Client: My target is the small ribosomal subunit protein uS7 from Rickettsia massiliae. The site spans its strands, a helix and nearby loops.

Target: MSRRHAAEKRVILPDMKYNSIVLSRFINNIMKEGKKALAEKIVYSAFNKIEKKYRVDPYQTFNNAMHNVKPHLEVTSVRVGGANYQVPTHVDERRGYALASRWIINAASKRSEKMMIDKLAEELFEASNNRGVAIKKKEDTHKMAEANKAFSHFSPKKMK

Starting minibinder: DDEEENYADARRLIRILKRNKPFRKRYMGEDNFRAMIRRIIREFRAMGISEELIEMLEALLND

Modelled complex:
């Protein structure tokens, strides 16, 4: 019997309301200074705002938003000897959700509404309808990969 | 020094190129993928990257 030295380093618990790992990771991405309870309050209050204002299931809205924002490809940039190589790269499911979370939260933070609860509610609703700044970021990320499809850009040496 | 740094950076690029090779070939198309690899080989040789790494890049051109 093989002896394994390494144990599972970390377990992500699902969120307490919907038992979702994806939502739990989203809440962790909002958390500042270890204040998980505040992050949970922001997210669940934003869900209540979505439900009351738009009369839709907020959890389904969240899942739709995450699905819509999640990329399937990106560009990886690697520098070698002064040359920069921009390589189209597959995005797996876990990284895709991590990117989507980051993009939605960043987009929300830049919105004009006063409270983060309102910012997040509006961004999630817009993203679930394929609109908003997070969706724009996903589209731009895919466009960058398409721009590198034929040329394999190399910044210091502009050879064709 | 610079040679060691270039070696480490080249290894990182090669690892990225090997990872997801089937996806990258489908996405870019065979001709674009091969042109990219040949260009990288040419540039790595100009940088003096070791032949061990060049051989790894050349292997990516094989099915």
């Amino acid at each position: 019997m093989s002896r394994r030295h390494a144990a599972e380093k970390r377990v992500i618990l699902p969120d307490m309301k919907y038992n979702s790992i994806v939502l739990s990771r989203f809440i962790n991405n909002i958390m500042k200074e270890g204040k998980k309870a505040l992050a949970e309050k922001i997210v669940y209050s934003a869900f209540n705002k979505i439900e009351k204002k738009y009369r839709v299931d907020p959890y389904q809205t969240f899942n739709n938003a995450m699905h819509n924002v999640k990329p399937h490809l990106e560009v990886t940039s690697v520098r070698v000897g002064g040359a920069n190589y921009q390589v189209p790269t597959h995005v797996d499911e876990r990284r895709g959700y991590a990117l989507a979370s980051r993009w939605i939260i960043n987009a929300a933070s830049k919105r004009s509404e006063k409270m983060m609860i309102d910012k997040l509610a509006e961004e999630l609703f817009e993203a679930s309808n394929n609109r908003g700044v997070a969706i724009k970021k996903k589209e731009d990320t895919h466009k960058m990969a398409e721009a590198n499809k034929a040329f394999s850009h190399f910044s210091p040496k502009k050879m064709k | 020094d610079d040679e060691e740094e270039n070696y480490a950076d080249a290894r990182r690029l090669i690892r990225i190129l090997k990872r997801n090779k089937p996806f990258r070939k489908r996405y870019m198309g065979e001709d674009n993928f091969r042109a990219m690899i040949r260009r990288i080989i040419r540039e790595f040789r100009a940088m003096g990257i070791s032949e061990e790494l060049i051989e790894m890049l050349e292997a990516l051109l094989n099915d």

Consultant: All structures and binding effects here are predicted, not measured. Residues numbered up to 63 in this discussion are the binder's, and higher ones the target's. Binder helix 1 runs along the target strands from V80 to H90 and reaches the target helix at K149, while helix 2 covers Y85. Each candidate is compared with the parent, the best design so far.

Client: What about N20Q with Y27F? In helix 1, N20 touches H90, while Y27 lies against L73, P88 and K149 and hydrogen-bonds to the E146 backbone.

Consultant: This candidate is far less likely to bind, by the model. Q20 adds T89 and a bond to the H90 backbone. F27 stays seated without the hydroxyl's bond, and contacts elsewhere with V87 and A150 lapse. These modest changes hardly explain the drop.

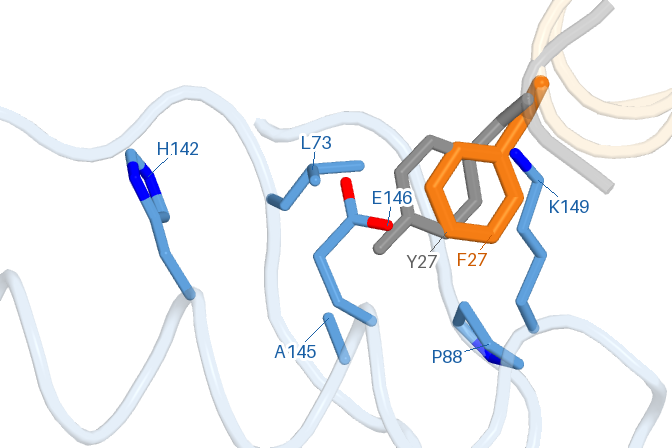
Y27F near L73, P88 and E146, with the old side chain gray, the new orange and target residues blue. Dashes in these pictures mark polar contacts in a single prediction; the discussion ignores those that don't recur across predictions.

Client: And L13Y with Y27W? L13, in helix 1, rests on V78, V80 and Y85.

Consultant: A much weaker binder is expected. No reliable pose emerges, so crowding by the larger rings is only a guess.

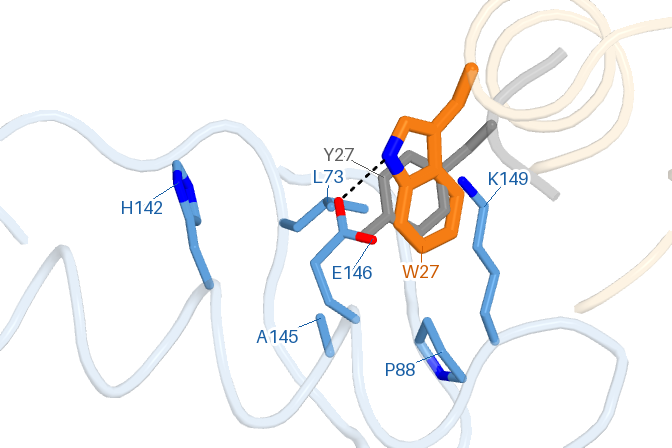
Y27W beside L73, P88 and K149.

Client: Suppose Y27I comes with D9W, where D9 touches V80?

Consultant: That is computed to be strongly unfavorable. The binder's placement is uncertain, though branched isoleucine may be a poor substitute for a flat ring.

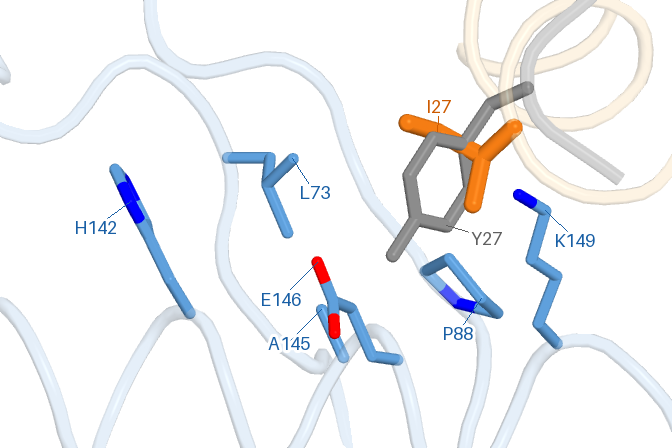
Y27I laid onto the parent's pose near L73, P88 and K149.

Client: In helix 2, I40 lies against Y85 and E43 hydrogen-bonds to it. What do I40K and E43Q do?

Consultant: They make binding far less likely, by the model. There is no dependable pose, but a charge replacing nonpolar cover on Y85 could be costly.

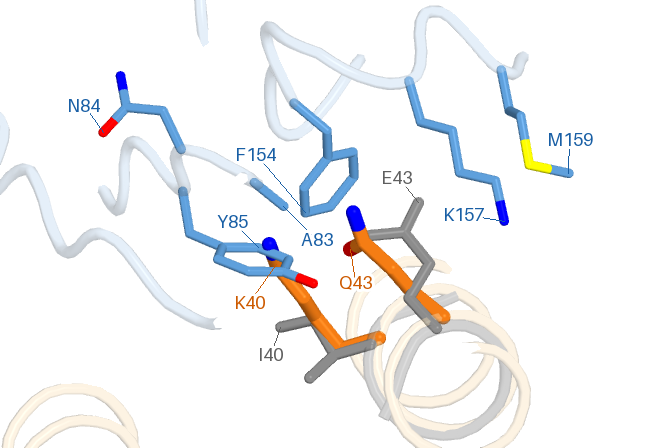
I40K and E43Q laid onto the parent's pose around Y85.

Client: How about D9N and R39Q? D9 meets V80, and R39 in helix 2 only grazes F151, S152 and F154.

Consultant: Predicted binding is about unchanged. N9 bonds to the R79 backbone and Q39 meets F151, while N32 leaves A150. The starting design remains the parent.

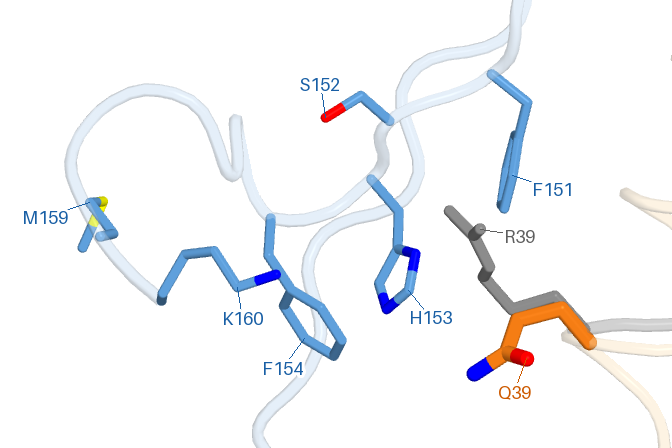
R39Q near F151, S152 and F154.

Client: What if Y27F, at the ring bonded to E146, is paired with E43D, at the acid bonded to Y85?

Consultant: This is expected to be a stronger binder, and it becomes the parent. F27 fits among L73, P88, A145, E146 and K149. The shorter D43 keeps the Y85 bond and also packs against that residue, perhaps giving a closer fit. Neither swap can be credited alone.

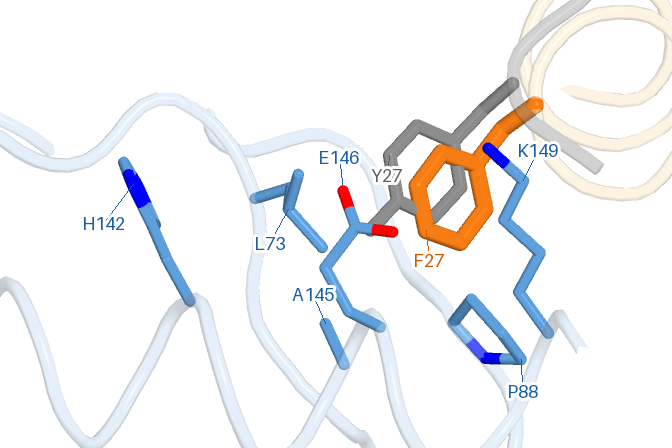
Y27F among L73, P88, A145, E146 and K149.

Client: Then I16P and R39A? In this parent, I16 skims the strands and R39 bonds to the F154 backbone.

Consultant: The pair is computed to be very unfavorable. A39 touches F151, but P16 has no lasting contact, and L17, R24 and M28 lose packing on V87 or P88. Proline probably distorts helix 1.

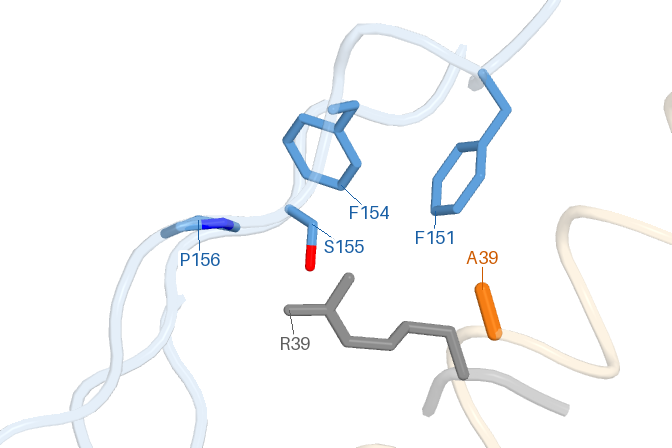
R39A near F151 and F154.

Client: What of R24Q with F27R? R24 lies on V87 and bonds to the P88 backbone, and F27 fills the pocket between strands and helix.

Consultant: By the model, binding is much less likely. Q24 keeps the bond, but R27 retains only P88. A flexible, charged chain presumably suits that largely nonpolar pocket poorly, especially beside K149.

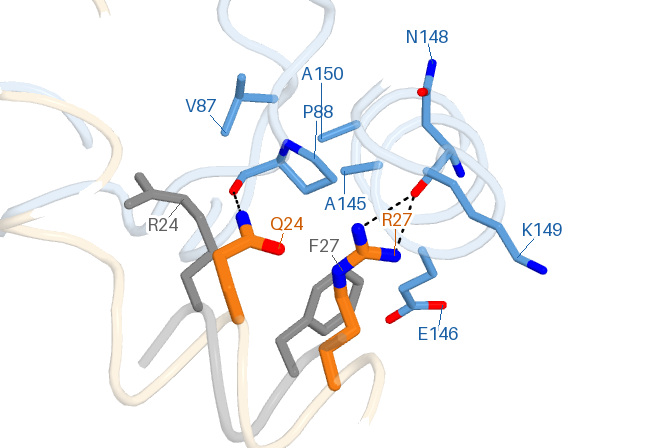
F27R and R24Q near V87, P88 and K149.

Client: And D9N with N20H, at the contacts with V80 and H90?

Consultant: The computed effect is roughly neutral. H20 still touches H90, and N9 bonds to the R79 backbone, possibly offset by L13 leaving V80 and M47 leaving G81.

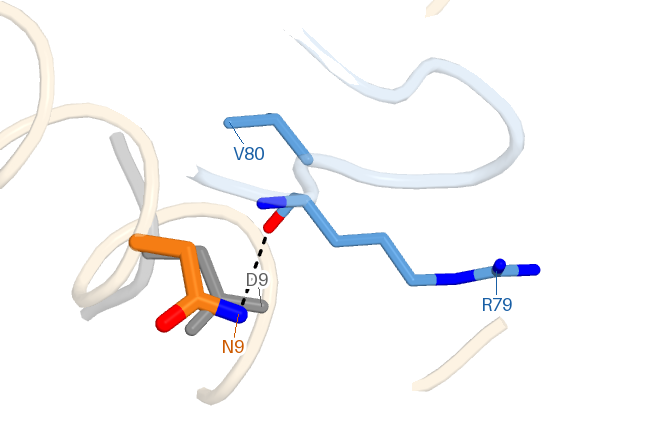
D9N beside R79 and V80.

Client: Early in helix 1, N6 bonds to the G81 backbone and A10 brushes V80. How do N6Y and A10D fare?

Consultant: They are expected to give a weaker binder. Y6 finds no stable partner, and D10 still only brushes V80. Either the lost bond or a charge near valine could be responsible.

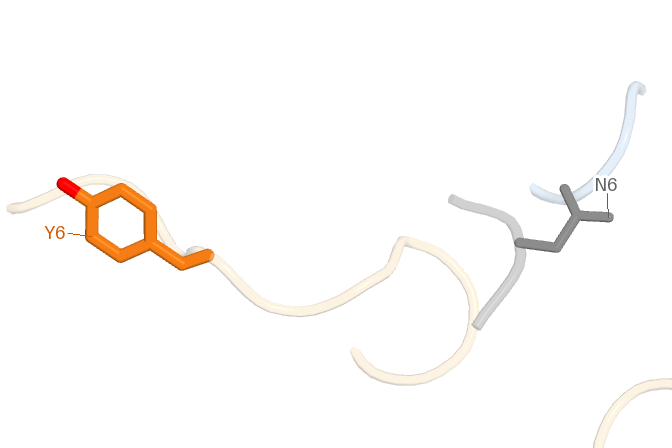
N6Y, with the parent laid onto the new pose and no target residue close enough to draw.

Client: What about F27W in the pocket, with M36Y in helix 2, where methionine touches F154?

Consultant: Together they are computed to be unfavorable. W27 bonds to E146 and Y36 meets F151, but L17, R24 and M28 lose packing on V87 or P88. The added bulk may shift helix 1.

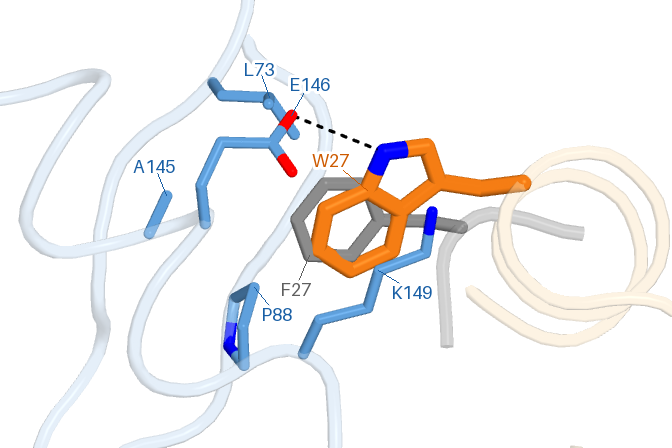
F27W among L73, P88, E146 and K149.

Client: And N20Q with R24L? N20 touches H90, while R24 has its V87 contact and P88 backbone bond.

Consultant: This candidate is more likely to bind, by the model, and both swaps carry forward. Q20 reaches T89 and bonds to the H90 backbone. L24 gives up a hydrogen bond but covers V87 and P88, and F23 gains P88 as M28 moves from there to K149. Leucine plausibly suits this nonpolar patch, though its share isn't isolated.

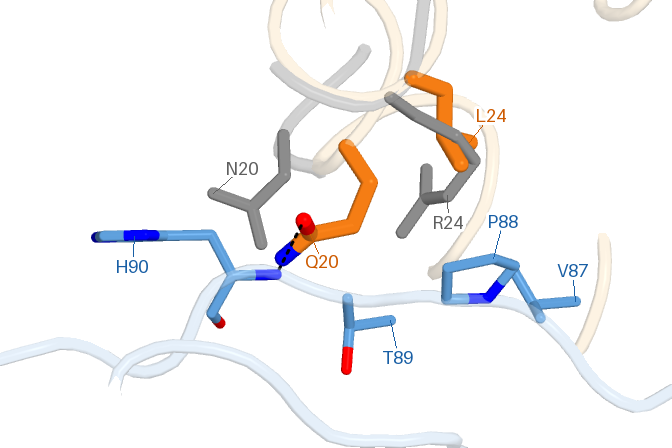
R24L and N20Q along V87, P88, T89 and H90.

Client: How about N6D and D31A? N6 bonds to G81, and D31 in helix 2 has no persistent contact.

Consultant: Expected binding stays about level. D6 preserves the backbone bond, and A31 likewise has no steady partner.

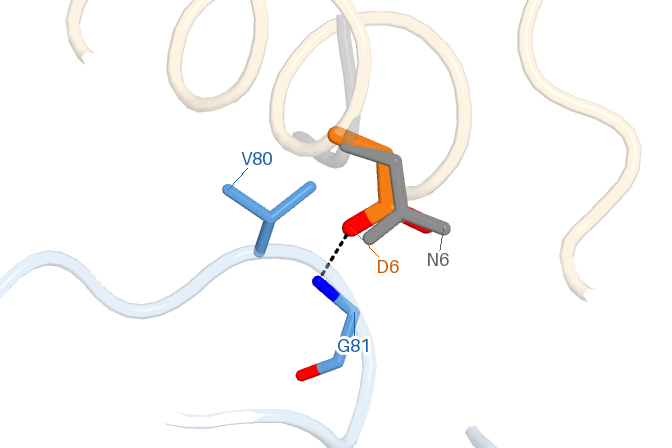
N6D beside V80 and G81.

Client: Late in helix 1, F23 touches L73, P88, T89 and H90, and M28 touches K149. What follows from F23Y and M28W?

Consultant: Binding becomes less likely, by the model. W28 adds P88, F154 and a bond to the N148 backbone, yet Y23 loses P88 and F27 loses A145. The gains may come at the expense of how those rings fit.

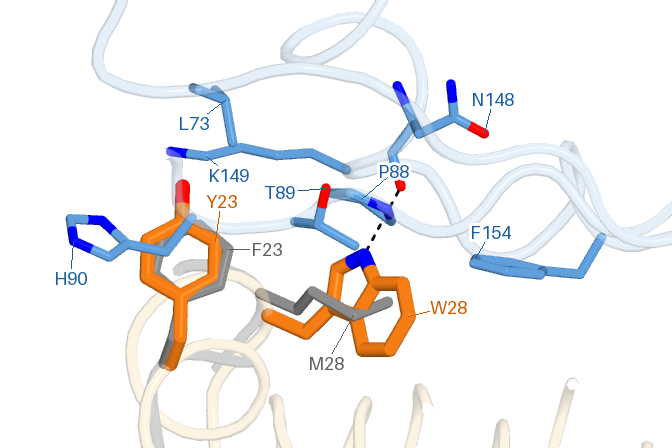
F23Y and M28W near L73, P88, N148 and K149.

Client: What if N6D and D9N are combined? N6 holds G81, and D9 now lies against R79 and V80.

Consultant: The model finds little difference. D6 keeps its bond, while N9 trades packing for a bond to the R79 backbone and L13 loses V80, perhaps an even exchange.

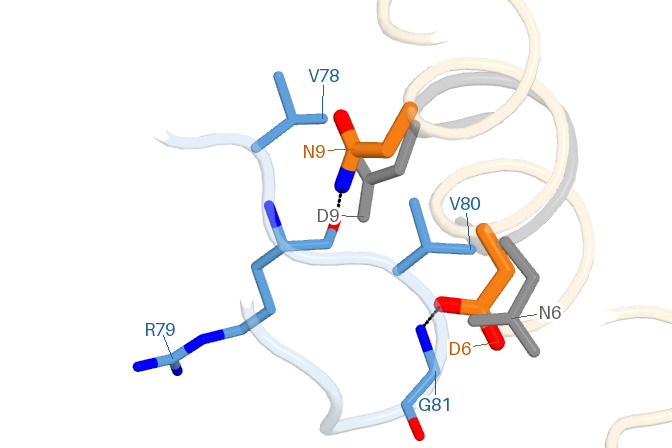
D9N and N6D near R79, V80 and G81.

Client: And N6Q at that G81 bond, with R39M, where arginine scarcely reaches F154?

Consultant: It is about as likely to bind as the parent, by the model. Q6 loses the bond, and M39 may compensate by settling against Y85, F151 and F154.

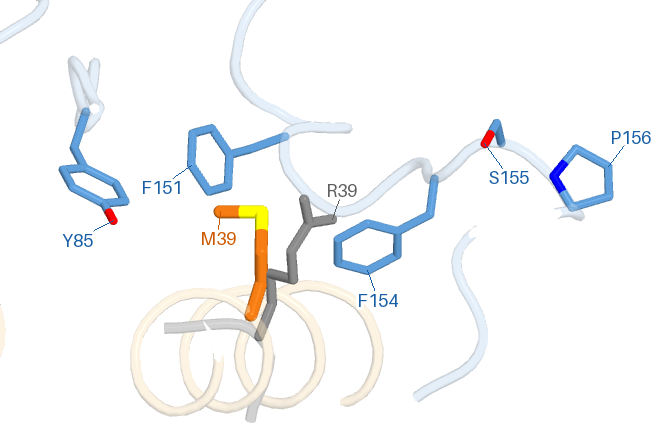
R39M among Y85, F151 and F154.

Client: What about Q20Y and F27L? Q20 engages T89 and H90, and F27 spans the pocket from L73 to K149.

Consultant: A far weaker binder is expected. Y20 keeps T89 without the H90 bond, and L27 holds only P88 and K149. Leucine seems to underfill the pocket, though either loss could matter.

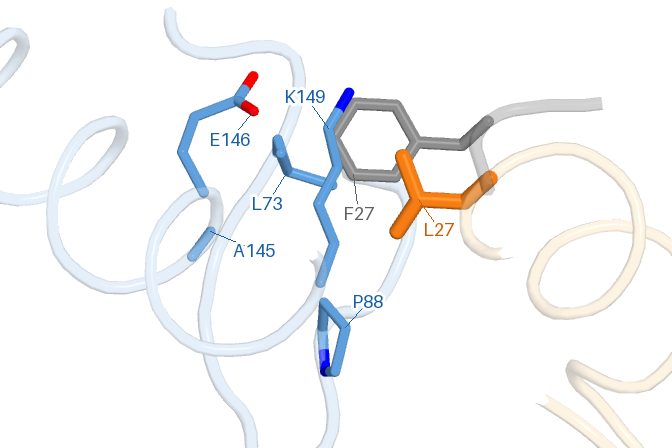
F27L near L73, P88, A145 and K149.

Client: How do D9E and L13V compare? D9 contacts R79 and V80, and L13 bridges V78, V80 and Y85.

Consultant: They are computed to be unfavorable. E9 adds a bond to the G81 backbone, but V13 reaches only V78, and D43 stops packing against Y85. Valine is probably too short to bridge the strands.

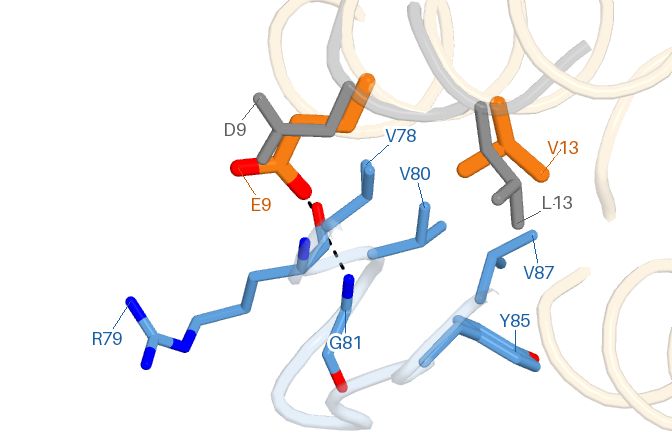
D9E and L13V near V78, V80, G81 and Y85.

Client: And M36W with D43M? M36 now lacks a steady contact, while D43 bonds to and rests against Y85.

Consultant: That pair is much less likely to bind, by the model. W36 reaches V87, P88 and S152, but M43 hardly meets Y85. Losing that hydrogen bond may hurt, as may the intruding tryptophan.

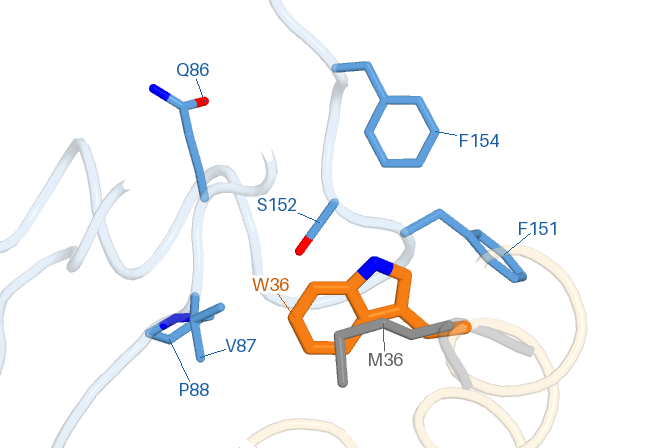
M36W near V87, P88 and S152.

Client: Which design comes out best?

Consultant: The one carrying N20Q, R24L, Y27F and E43D. It is expected to be a stronger binder than the start, and its interface is confidently predicted.

Final design: DDEEENYADARRLIRILKRQKPFLKRFMGEDNFRAMIRRIIRDFRAMGISEELIEMLEALLND

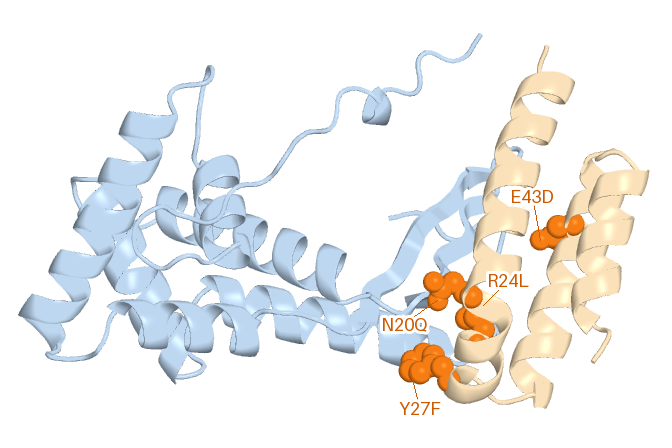
The final complex, with the target pale blue, the binder pale orange and side chains that differ from the start as orange spheres.

Client: So what does this target want?

Consultant: The predictions favor well-fitted nonpolar side chains along the strands: L13 across V78, V80 and Y85, L17 and L24 on V87, and F23 and F27 around L73 and P88. They also favor I40, F44 and M47 over the Y85 and V80 patch, with hydrogen bonds from D43 to Y85 and from Q20 to the H90 backbone. Positions 6, 9 and 39 tolerate several modest swaps.

They disfavor candidates with proline in helix 1, a charged or aliphatic residue at 27, bulky rings at 28 or 36, or weakened contact with Y85. All swaps come in pairs, so these preferences are inferred, and context matters: N20Q and Y27F together are computed to be strongly unfavorable in the starting design, yet both belong to the best one, alongside L24 and D43.